The binder covers a patch on a DinB family protein from Chloroflexota where a helix rich in charged and polar side chains lies beside short strands and several loops. The starting design is a 63-residue minibinder with three helices.

Target sequence: MLTAAERSEQITKLRRLPNQLRKLVERLGDEQLTTRYLAKEWTVAQNVHHLADAHMNAFILIKLMLSEEDPPLKGYSADSWASMVDADHADIELSLCIVENLNVRMVQLFDSLQEKDFARGGVNARGEQRTIDDDLRIYGNHGEAHLDQIQRTLAAEPKKATPPPANPPMMSDDRSYDDDGGYEE

Starting binder: MPIELTDDELRLLRDANEGGADDPADLTVEEFELLRRIDRAQGGTTVSAFAADMRDFLAEVDQ

The predicted pose of the binder on its target:
């Protein structure tokens, strides 16, 4: 079980994730959003849409754990969902809005819980017990994992596939996320 | 290359993979945290899709 301080830390990560995500991706062009720069890794867009999907699923499962005794916690195939037309797509704004609004509700829900509520749980598809405390521990860190994946994917863009020089040229600012970035030459 | 894992840690990953773990709801906390640790150790700046990262790591270990 997490301590109260550890729970507060995880809730803070959930609260901060939507702004961190938006700032990381909001100025990217369609090519950057949909190109698979790393083999076997999702595109940036797939990561964004996945965060919306994963957090929707988590929110529903947490409510089931609060309202039912030991409910089955059905999983899903993240790769299958990421391959669907709405997730393998450059238009990320709807999913950014979902993450923003859903995480506000998730934070409000977690902030409302008493110690006994965090011990409530269910059984996942592998027959393993999961509690709401476990979910806060996992989903507090889940967003950071995908932010890191997005950053790694962008760093592998052909212009960024090698380590930067020790003293990169002034044109390194063309990695900026505005629409007029250094890719206009 | 991958970090060194104990035999128990490798067993956890193999069990999760054989059980078809595809998303965080399919994992125990211990399994999720192990995957995060592996991902961070492989370059110190990287994260992958959860299930793909596990499969790739196990494939390298089994060579």
């Amino acid at each position: 079980m997490l301590t109260a301080a550890e729970r507060s830390e995880q809730i803070t990560k959930l609260r901060r994730l939507p702004n961190q995500l938006r700032k990381l991706v909001e100025r990217l062009g369609d090519e950057q959003l949909t190109t698979r720069y790393l083999a076997k890794e999702w595109t940036v867009a797939q990561n964004v849409h996945h965060l919306a999907d994963a957090h929707m699923n988590a929110f529903i499962l947490i409510k089931l754990m609060l309202s039912e005794e030991d409910p089955p916690l059905k999983g899903y195939s993240a790769d299958s969902w990421a391959s669907m037309v709405d997730a393998d797509h450059a238009d990320i704004e709807l999913s950014l809005c979902i993450v923003e609004n859903l995480n506000v509700r998730m934070v409000q829900l977690f902030d409302s819980l008493q110690e006994k509520d965090f011990a409530r749980g269910g059984v996942n598809a592998r027959g393993e017990q999961r509690t709401i405390d476990d979910d806060l521990r996992i989903y507090g860190n889940h967003g950071e994992a995908h932010l890191d994946q997005i950053q790694r994917t962008l760093a592998a863009e052909p212009k960024k596939a090698t380590p930067p020089p020790a003293n990169p040229p002034m044109m390194s600012d063309d990695r900026s996320y505005d629409d007029d970035g250094g890719y206009e030459e | 290359m991958p970090i060194e894992l104990t035999d128990d840690e490798l067993r956890l990953l193999r069990d999760a993979n054989e059980g078809g773990a595809d998303d965080p709801a399919d994992l125990t906390v211990e399994e999720f945290e192990l995957l995060r640790r592996i991902d961070r150790a492989q370059g110190g700046t990287t994260v992958s899709a959860f299930a793909a990262d596990m499969r790739d790591f196990l494939a390298e270990v089994d060579q």

All structures and outcomes here come from computation, and none has been measured in an experiment. Each mutant is compared with the baseline, the best design so far. Swaps are always in the binder, and the residues they contact are the target's.

## Mutant 1: E33W

Binder E33, in helix 2, forms a salt bridge with target R137. Would E33W be predicted to strengthen the grip on the target?

Result: No, the predicted grip is far weaker. The mutant cannot be placed reliably on the target. The lost charge pair, tryptophan's bulk or both may be responsible.

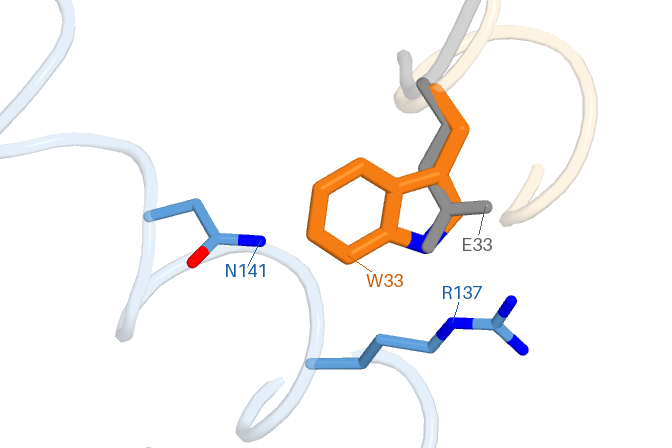
E33W laid onto the baseline pose near R137 and N141, with the old side chain gray, the new one orange and target residues blue. Throughout, dashed lines are the polar contacts of just the one model drawn; the text follows the consensus of the predictions, so the two can differ.

## Mutant 2: V29M, E31D, R36E, R55K

V29 rests against D134, R137 and I138, and R36 against N141. E31 and R55 form salt bridges with R126 and D79, respectively. How should this mutant rank against the baseline?

Result: Far below it in predicted binding, with no dependable pose. Reversing the charge at 36 near the acidic E144 is one suspect among four swaps.

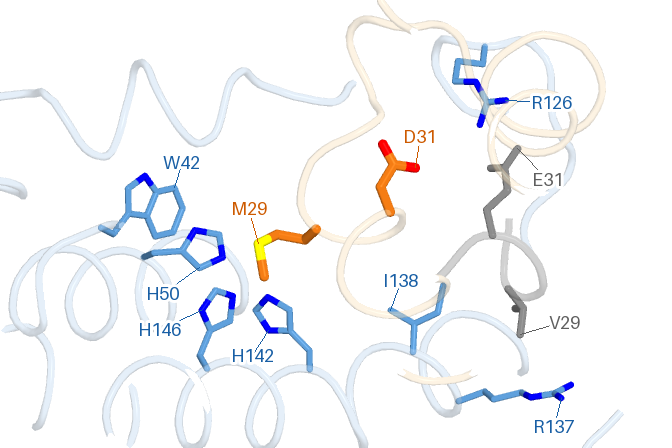
V29M and E31D laid onto the baseline pose, with R126, R137 and I138.

## Mutant 3: T28V, A49T

Loop residue T28 lies against E128, while A49 in helix 3 only grazes E41 and Q149. What are these swaps likely to do to binding?

Result: Likely diminish it, and the modelled placement is uncertain. Valine removes a hydroxyl beside an acidic residue, and threonine suits helices less than alanine, so either could contribute.

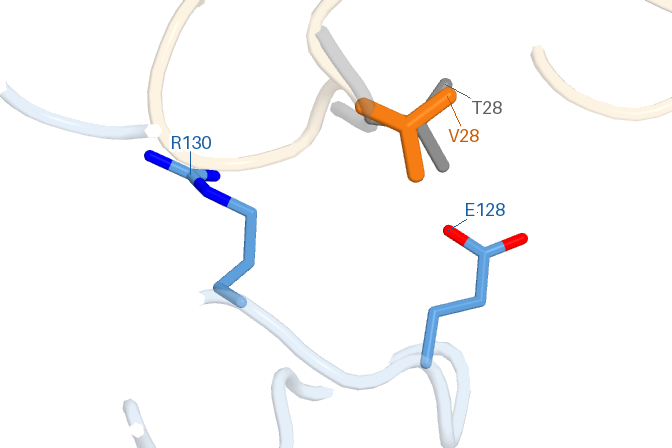
T28V with E128 and R130.

## Mutant 4: A25Q, E33L

In the loop, A25 makes backbone hydrogen bonds to N124 and R130. E33 pairs with R137. Would these swaps tighten the modelled grip?

Result: No, predicted binding stays roughly where it was, and the baseline stands. Q25 keeps the backbone bonds, touches L61 and bonds to Y139, while binder P24 loses its Y139 contact. L33 only brushes R137 and N141. The salt bridge may be dispensable, or gains and losses may cancel.

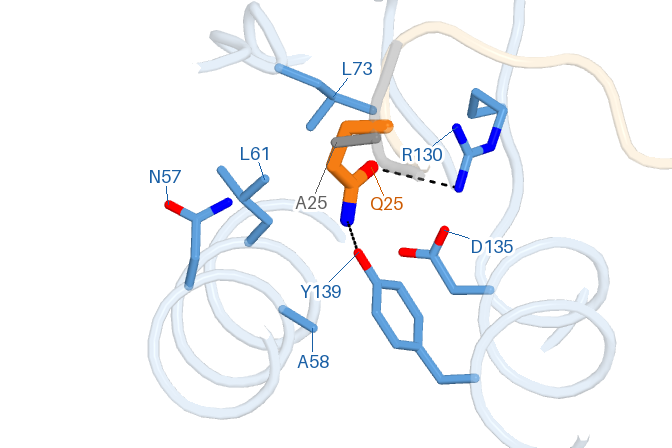
A25Q with L61, R130 and Y139.

## Mutant 5: D26Q, D39Q

Loop residue D26 bonds through its backbone to N124 and R126, and D39 in helix 2 has no lasting contact. Where should this mutant rank?

Result: Above the baseline in predicted binding, so both swaps carry forward. Q26 hydrogen-bonds to the backbones of L73 and A125, lies against G75 and N124, and keeps its R126 bond. Q39 bonds to the backbone of A145. Glutamine is longer than aspartate and can donate hydrogen bonds to backbone carbonyls, which may help at either site.

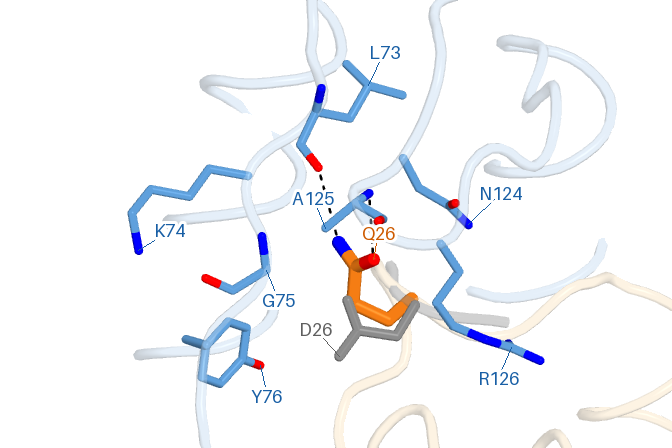
D26Q with L73, G75, N124 and A125.

## Mutant 6: A25L

The backbone of A25 now bonds to R130 and Y139. What is A25L likely to do to binding?

Result: Likely diminish it. L25 presses against L61, Y76 and Y139 and keeps the R130 bond, but loses the bond to Y139. Leucine's bulk may shift the loop, costing more than the added hydrophobic contact returns.

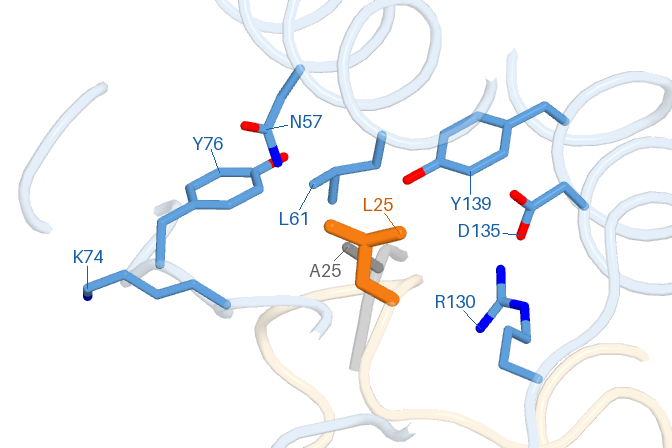
A25L with L61, Y76 and Y139.

## Mutant 7: A25R, R40N

A25 has those same backbone bonds, and R40 in helix 2 forms a salt bridge with E144. Would these swaps strengthen the predicted grip?

Result: No, it is predicted to weaken greatly, and no reliable pose emerges. Arginine at 25 could crowd the site and repel R130, while asparagine at 40 cannot form the salt bridge.

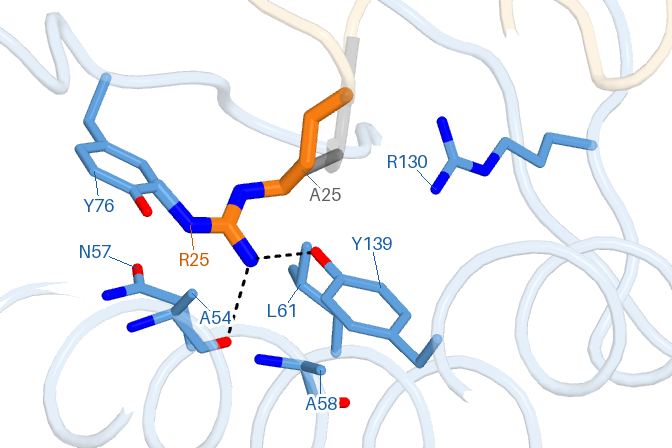
A25R with L61, R130 and Y139.

## Mutant 8: Q26Y, V47S

Q26 bonds to the backbones of L73 and A125, while V47 in helix 3 just reaches Q149. How should this mutant rank?

Result: Far below the baseline in computed binding, with its placement unresolved. A rigid tyrosine ring probably cannot reproduce glutamine's bonds, though V47S may share the blame.

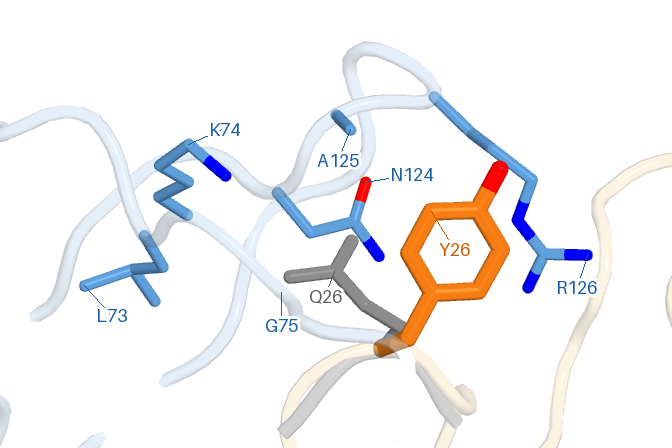
Q26Y with L73, N124 and A125.

## Mutant 9: A25S

A25 still holds R130 and Y139 through its backbone. What is serine here likely to do to binding?

Result: Likely enhance it, and A25S joins the baseline. S25 keeps both bonds, and binder D22 trades simple contact with A78 for a hydrogen bond between their backbones. A small polar residue may settle the loop, although its own unchanged contacts do not explain the gain.

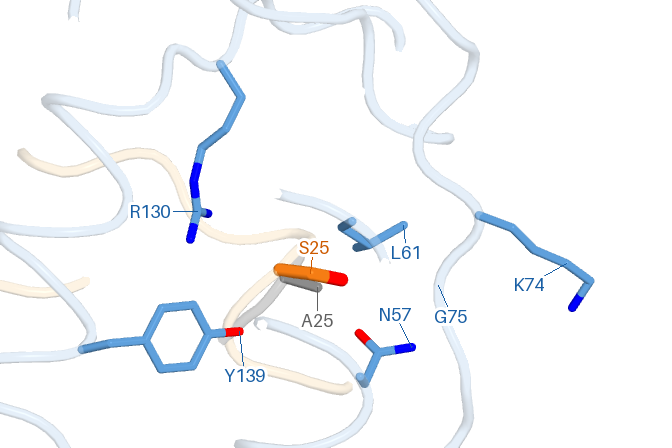
A25S with N57, R130 and Y139.

## Mutant 10: Q26D, S48A

Q26 links the backbones of L73 and A125, and S48 in helix 3 sits against W42. Would these swaps improve the modelled grip?

Result: No, the modelled grip weakens. A48 still meets W42, but D26 makes only backbone bonds, to N124 and R126, and binder S25 exchanges its Y139 bond for one to N124. Together with mutant 5, this suggests that glutamine's amide matters, though neither mutant tests it alone.

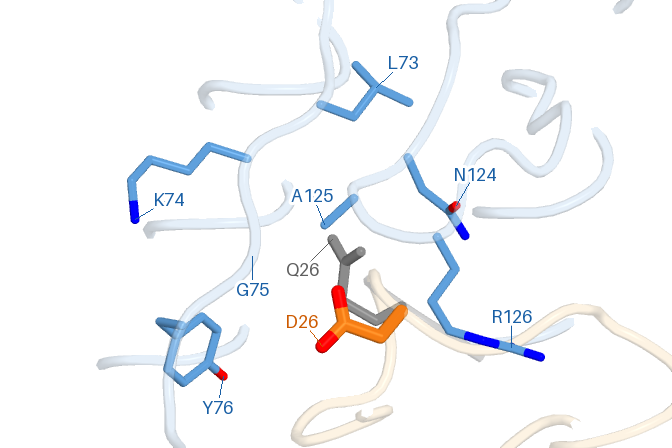
Q26D with L73, N124 and A125.

## Mutant 11: Q26D, R36Q, G43S, T46S

Q26 bridges L73 and A125, and R36 now forms salt bridges with E144 and D148. In the loop after helix 2, G43 skims R152 and T46 rests on Q149. Where should this mutant rank?

Result: Far below the baseline in predicted binding, without a trustworthy pose. The drop exceeds that of mutant 10, perhaps because R36Q also removes a charge facing two acidic residues.

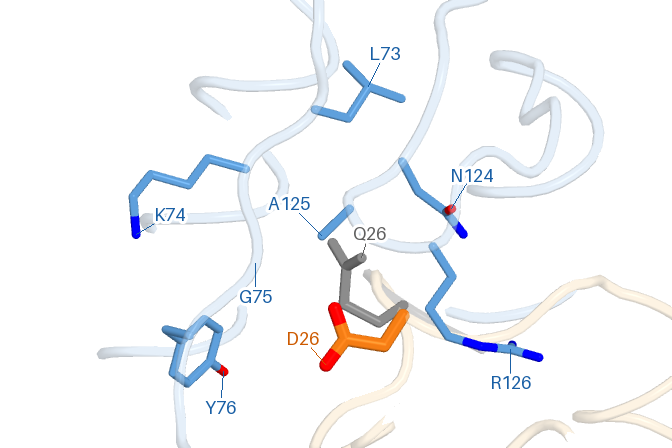
Q26D with G75, A125 and R126.

## Mutant 12: P24W, V29E, V47T, S48V

Loop residue P24 nestles against Y139 and H142, its backbone bonded to R130. V29 contacts D134, R137 and I138. V47 lightly touches H50, H142 and H146, and S48 meets W42. What are these swaps likely to do to binding?

Result: Likely diminish it greatly. The binder shifts, and W24 lies along I138, N141, H142 and A145 without the R130 bond. E29 pairs with R137 but sits near the like-charged D134. T47 meets D148, and V48 grazes A145. Bulk at 24 and repulsion at 29 are both plausible causes.

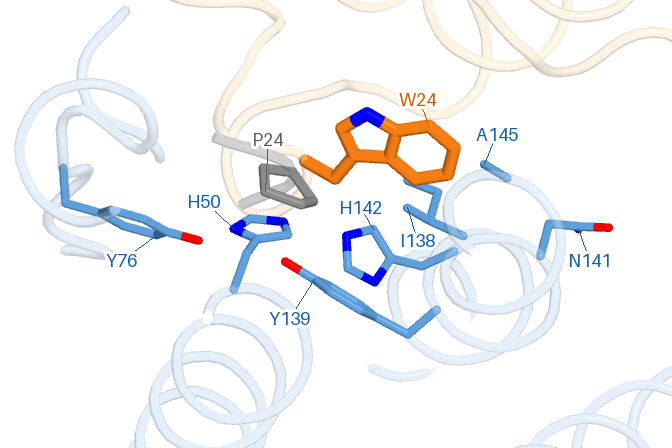
P24W with I138, Y139 and H142.

## Mutant 13: D23N, F32L

Loop residue D23 lies against Y76 and bonds to its backbone. F32 in helix 2 covers I138, N141 and H142. Would these swaps strengthen the computed grip?

Result: No, the computed grip is much weaker, and the pose is uncertain. Asparagine may accept the backbone bond less well than aspartate, and leucine may cover less of the target helix than an aromatic ring.

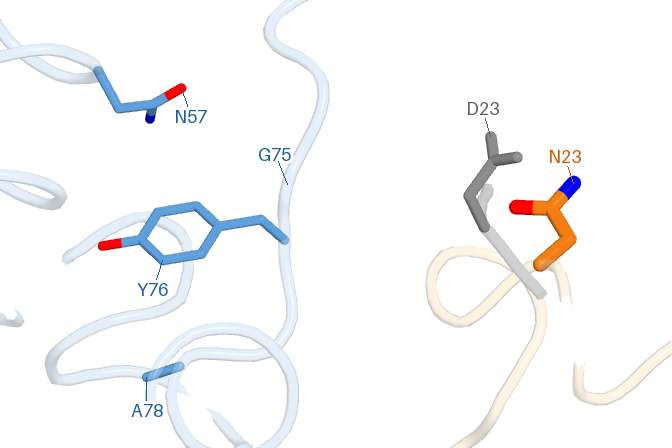
D23N with G75, Y76 and A78.

## Mutant 14: A21L, D23L

In the loop, A21 touches R126, and D23 holds the Y76 backbone. How should this mutant rank?

Result: Far below the baseline in predicted binding. L21 finds no stable partner, and L23 touches Y76 without the hydrogen bond. Binder D22 also loses its bond to A78. This fits a role for D23 as a polar anchor, though A21L could also hurt.

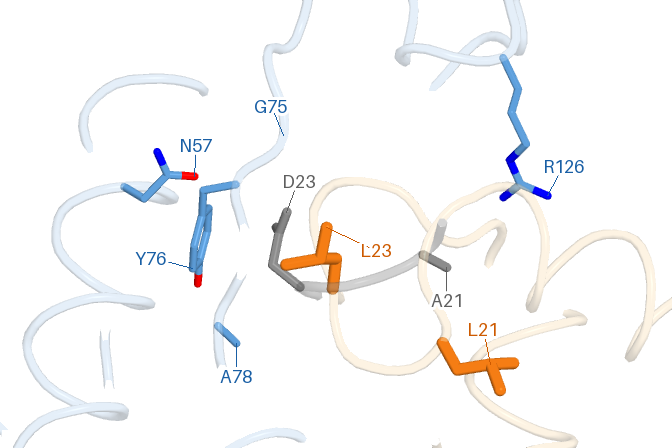
D23L and A21L with Y76 and R126.

## Mutant 15: A21Y, P24K

A21 rests on R126, and P24 on Y139 and H142. What are these swaps likely to do to binding?

Result: Likely diminish it. Y21 loses the R126 contact, while K24 keeps proline's contacts. Binder T28 parts from E128, and F32 from H142. A large residue may fit poorly at 21, or the loop may miss proline's rigidity.

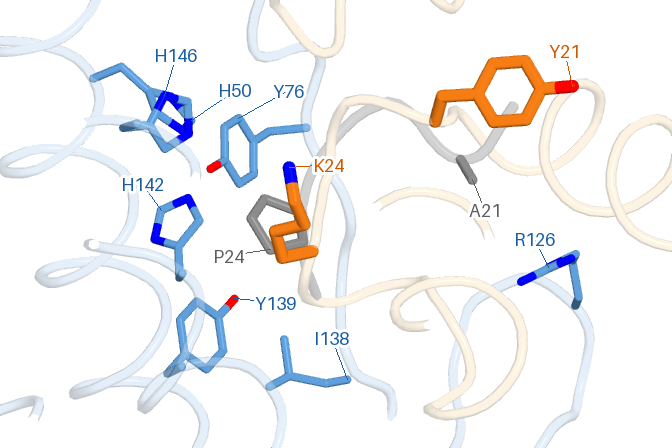
P24K and A21Y with R126, Y139 and H142.

## Mutant 16: D7P, M54Y

Neither D7 in helix 1 nor M54 in helix 3 touches the target consistently. Would these swaps strengthen the predicted grip?

Result: Yes, predicted binding strengthens, and both carry forward. Neither new residue makes lasting contact. Elsewhere, binder Q26 gains a backbone bond to N124, but other contacts are lost and like charges draw closer, so the interface does not explain the gain. An effect on the binder's own fold is possible.

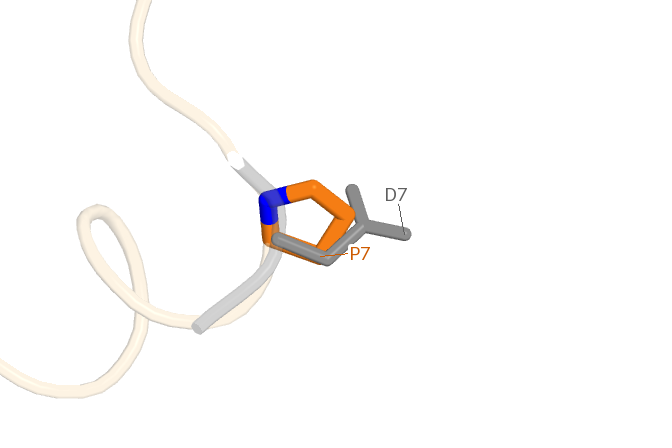
D7P, with no target residue near enough to draw.

## Mutant 17: N17Y, E30K, L35I, F50I

N17 is in helix 1, E30 and L35 in helix 2, and F50 in helix 3, all without persistent target contact. Where should this mutant rank?

Result: Above the baseline in predicted binding, and all four swaps are kept. They too lack persistent contacts. Binder T45 gains hydrogen bonds to E41, A21 returns to R126, and E31 no longer crowds E128, although Q39 loses A145. The swaps may act indirectly by adjusting how the helices sit together.

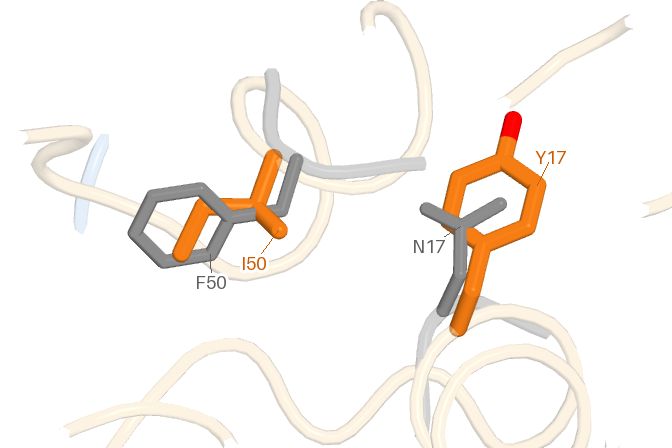
N17Y and F50I, with no target residue near enough to draw.

## What the predictions favor

Mutant 17 is the best design overall, with predicted binding far better than the start. It carries D7P, N17Y, A25S, D26Q, E30K, L35I, D39Q, F50I and M54Y.

Final binder: MPIELTPDELRLLRDAYEGGADDPSQLTVKEFELIRRIQRAQGGTTVSAIAADYRDFLAEVDQ

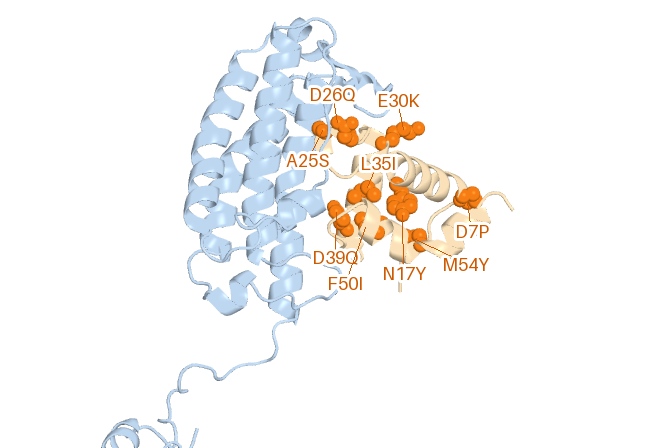
The final complex, with the target pale blue, the binder pale orange and side chains that differ from the start as orange spheres.

Much of the modelled interface runs through binder loop 21–28, whose backbone bonds to target N124, R126, R130 and Y139. The predictions favor a small residue at 21, aspartate at 23 for the Y76 backbone, proline at 24, serine at 25, glutamine at 26 to reach the L73 and A125 backbones, and threonine at 28. Only the preference at 25 rests on single swaps, and the others are inferred from combinations.

On helix 2, the favored designs keep hydrophobic V29 and F32 against target I138, acidic E31 opposite R126, and basic R36 and R40 facing the acidic patch of E144 and D148. Changes away from the interface can also improve predicted binding.

The predictions argue against large side chains at 21 and 24, leucine at 25, tryptophan at 33, and combinations that remove the loop's hydrogen bonds or the positive charges at 36 and 40. On this surface, they favor well-placed polar groups over added bulk.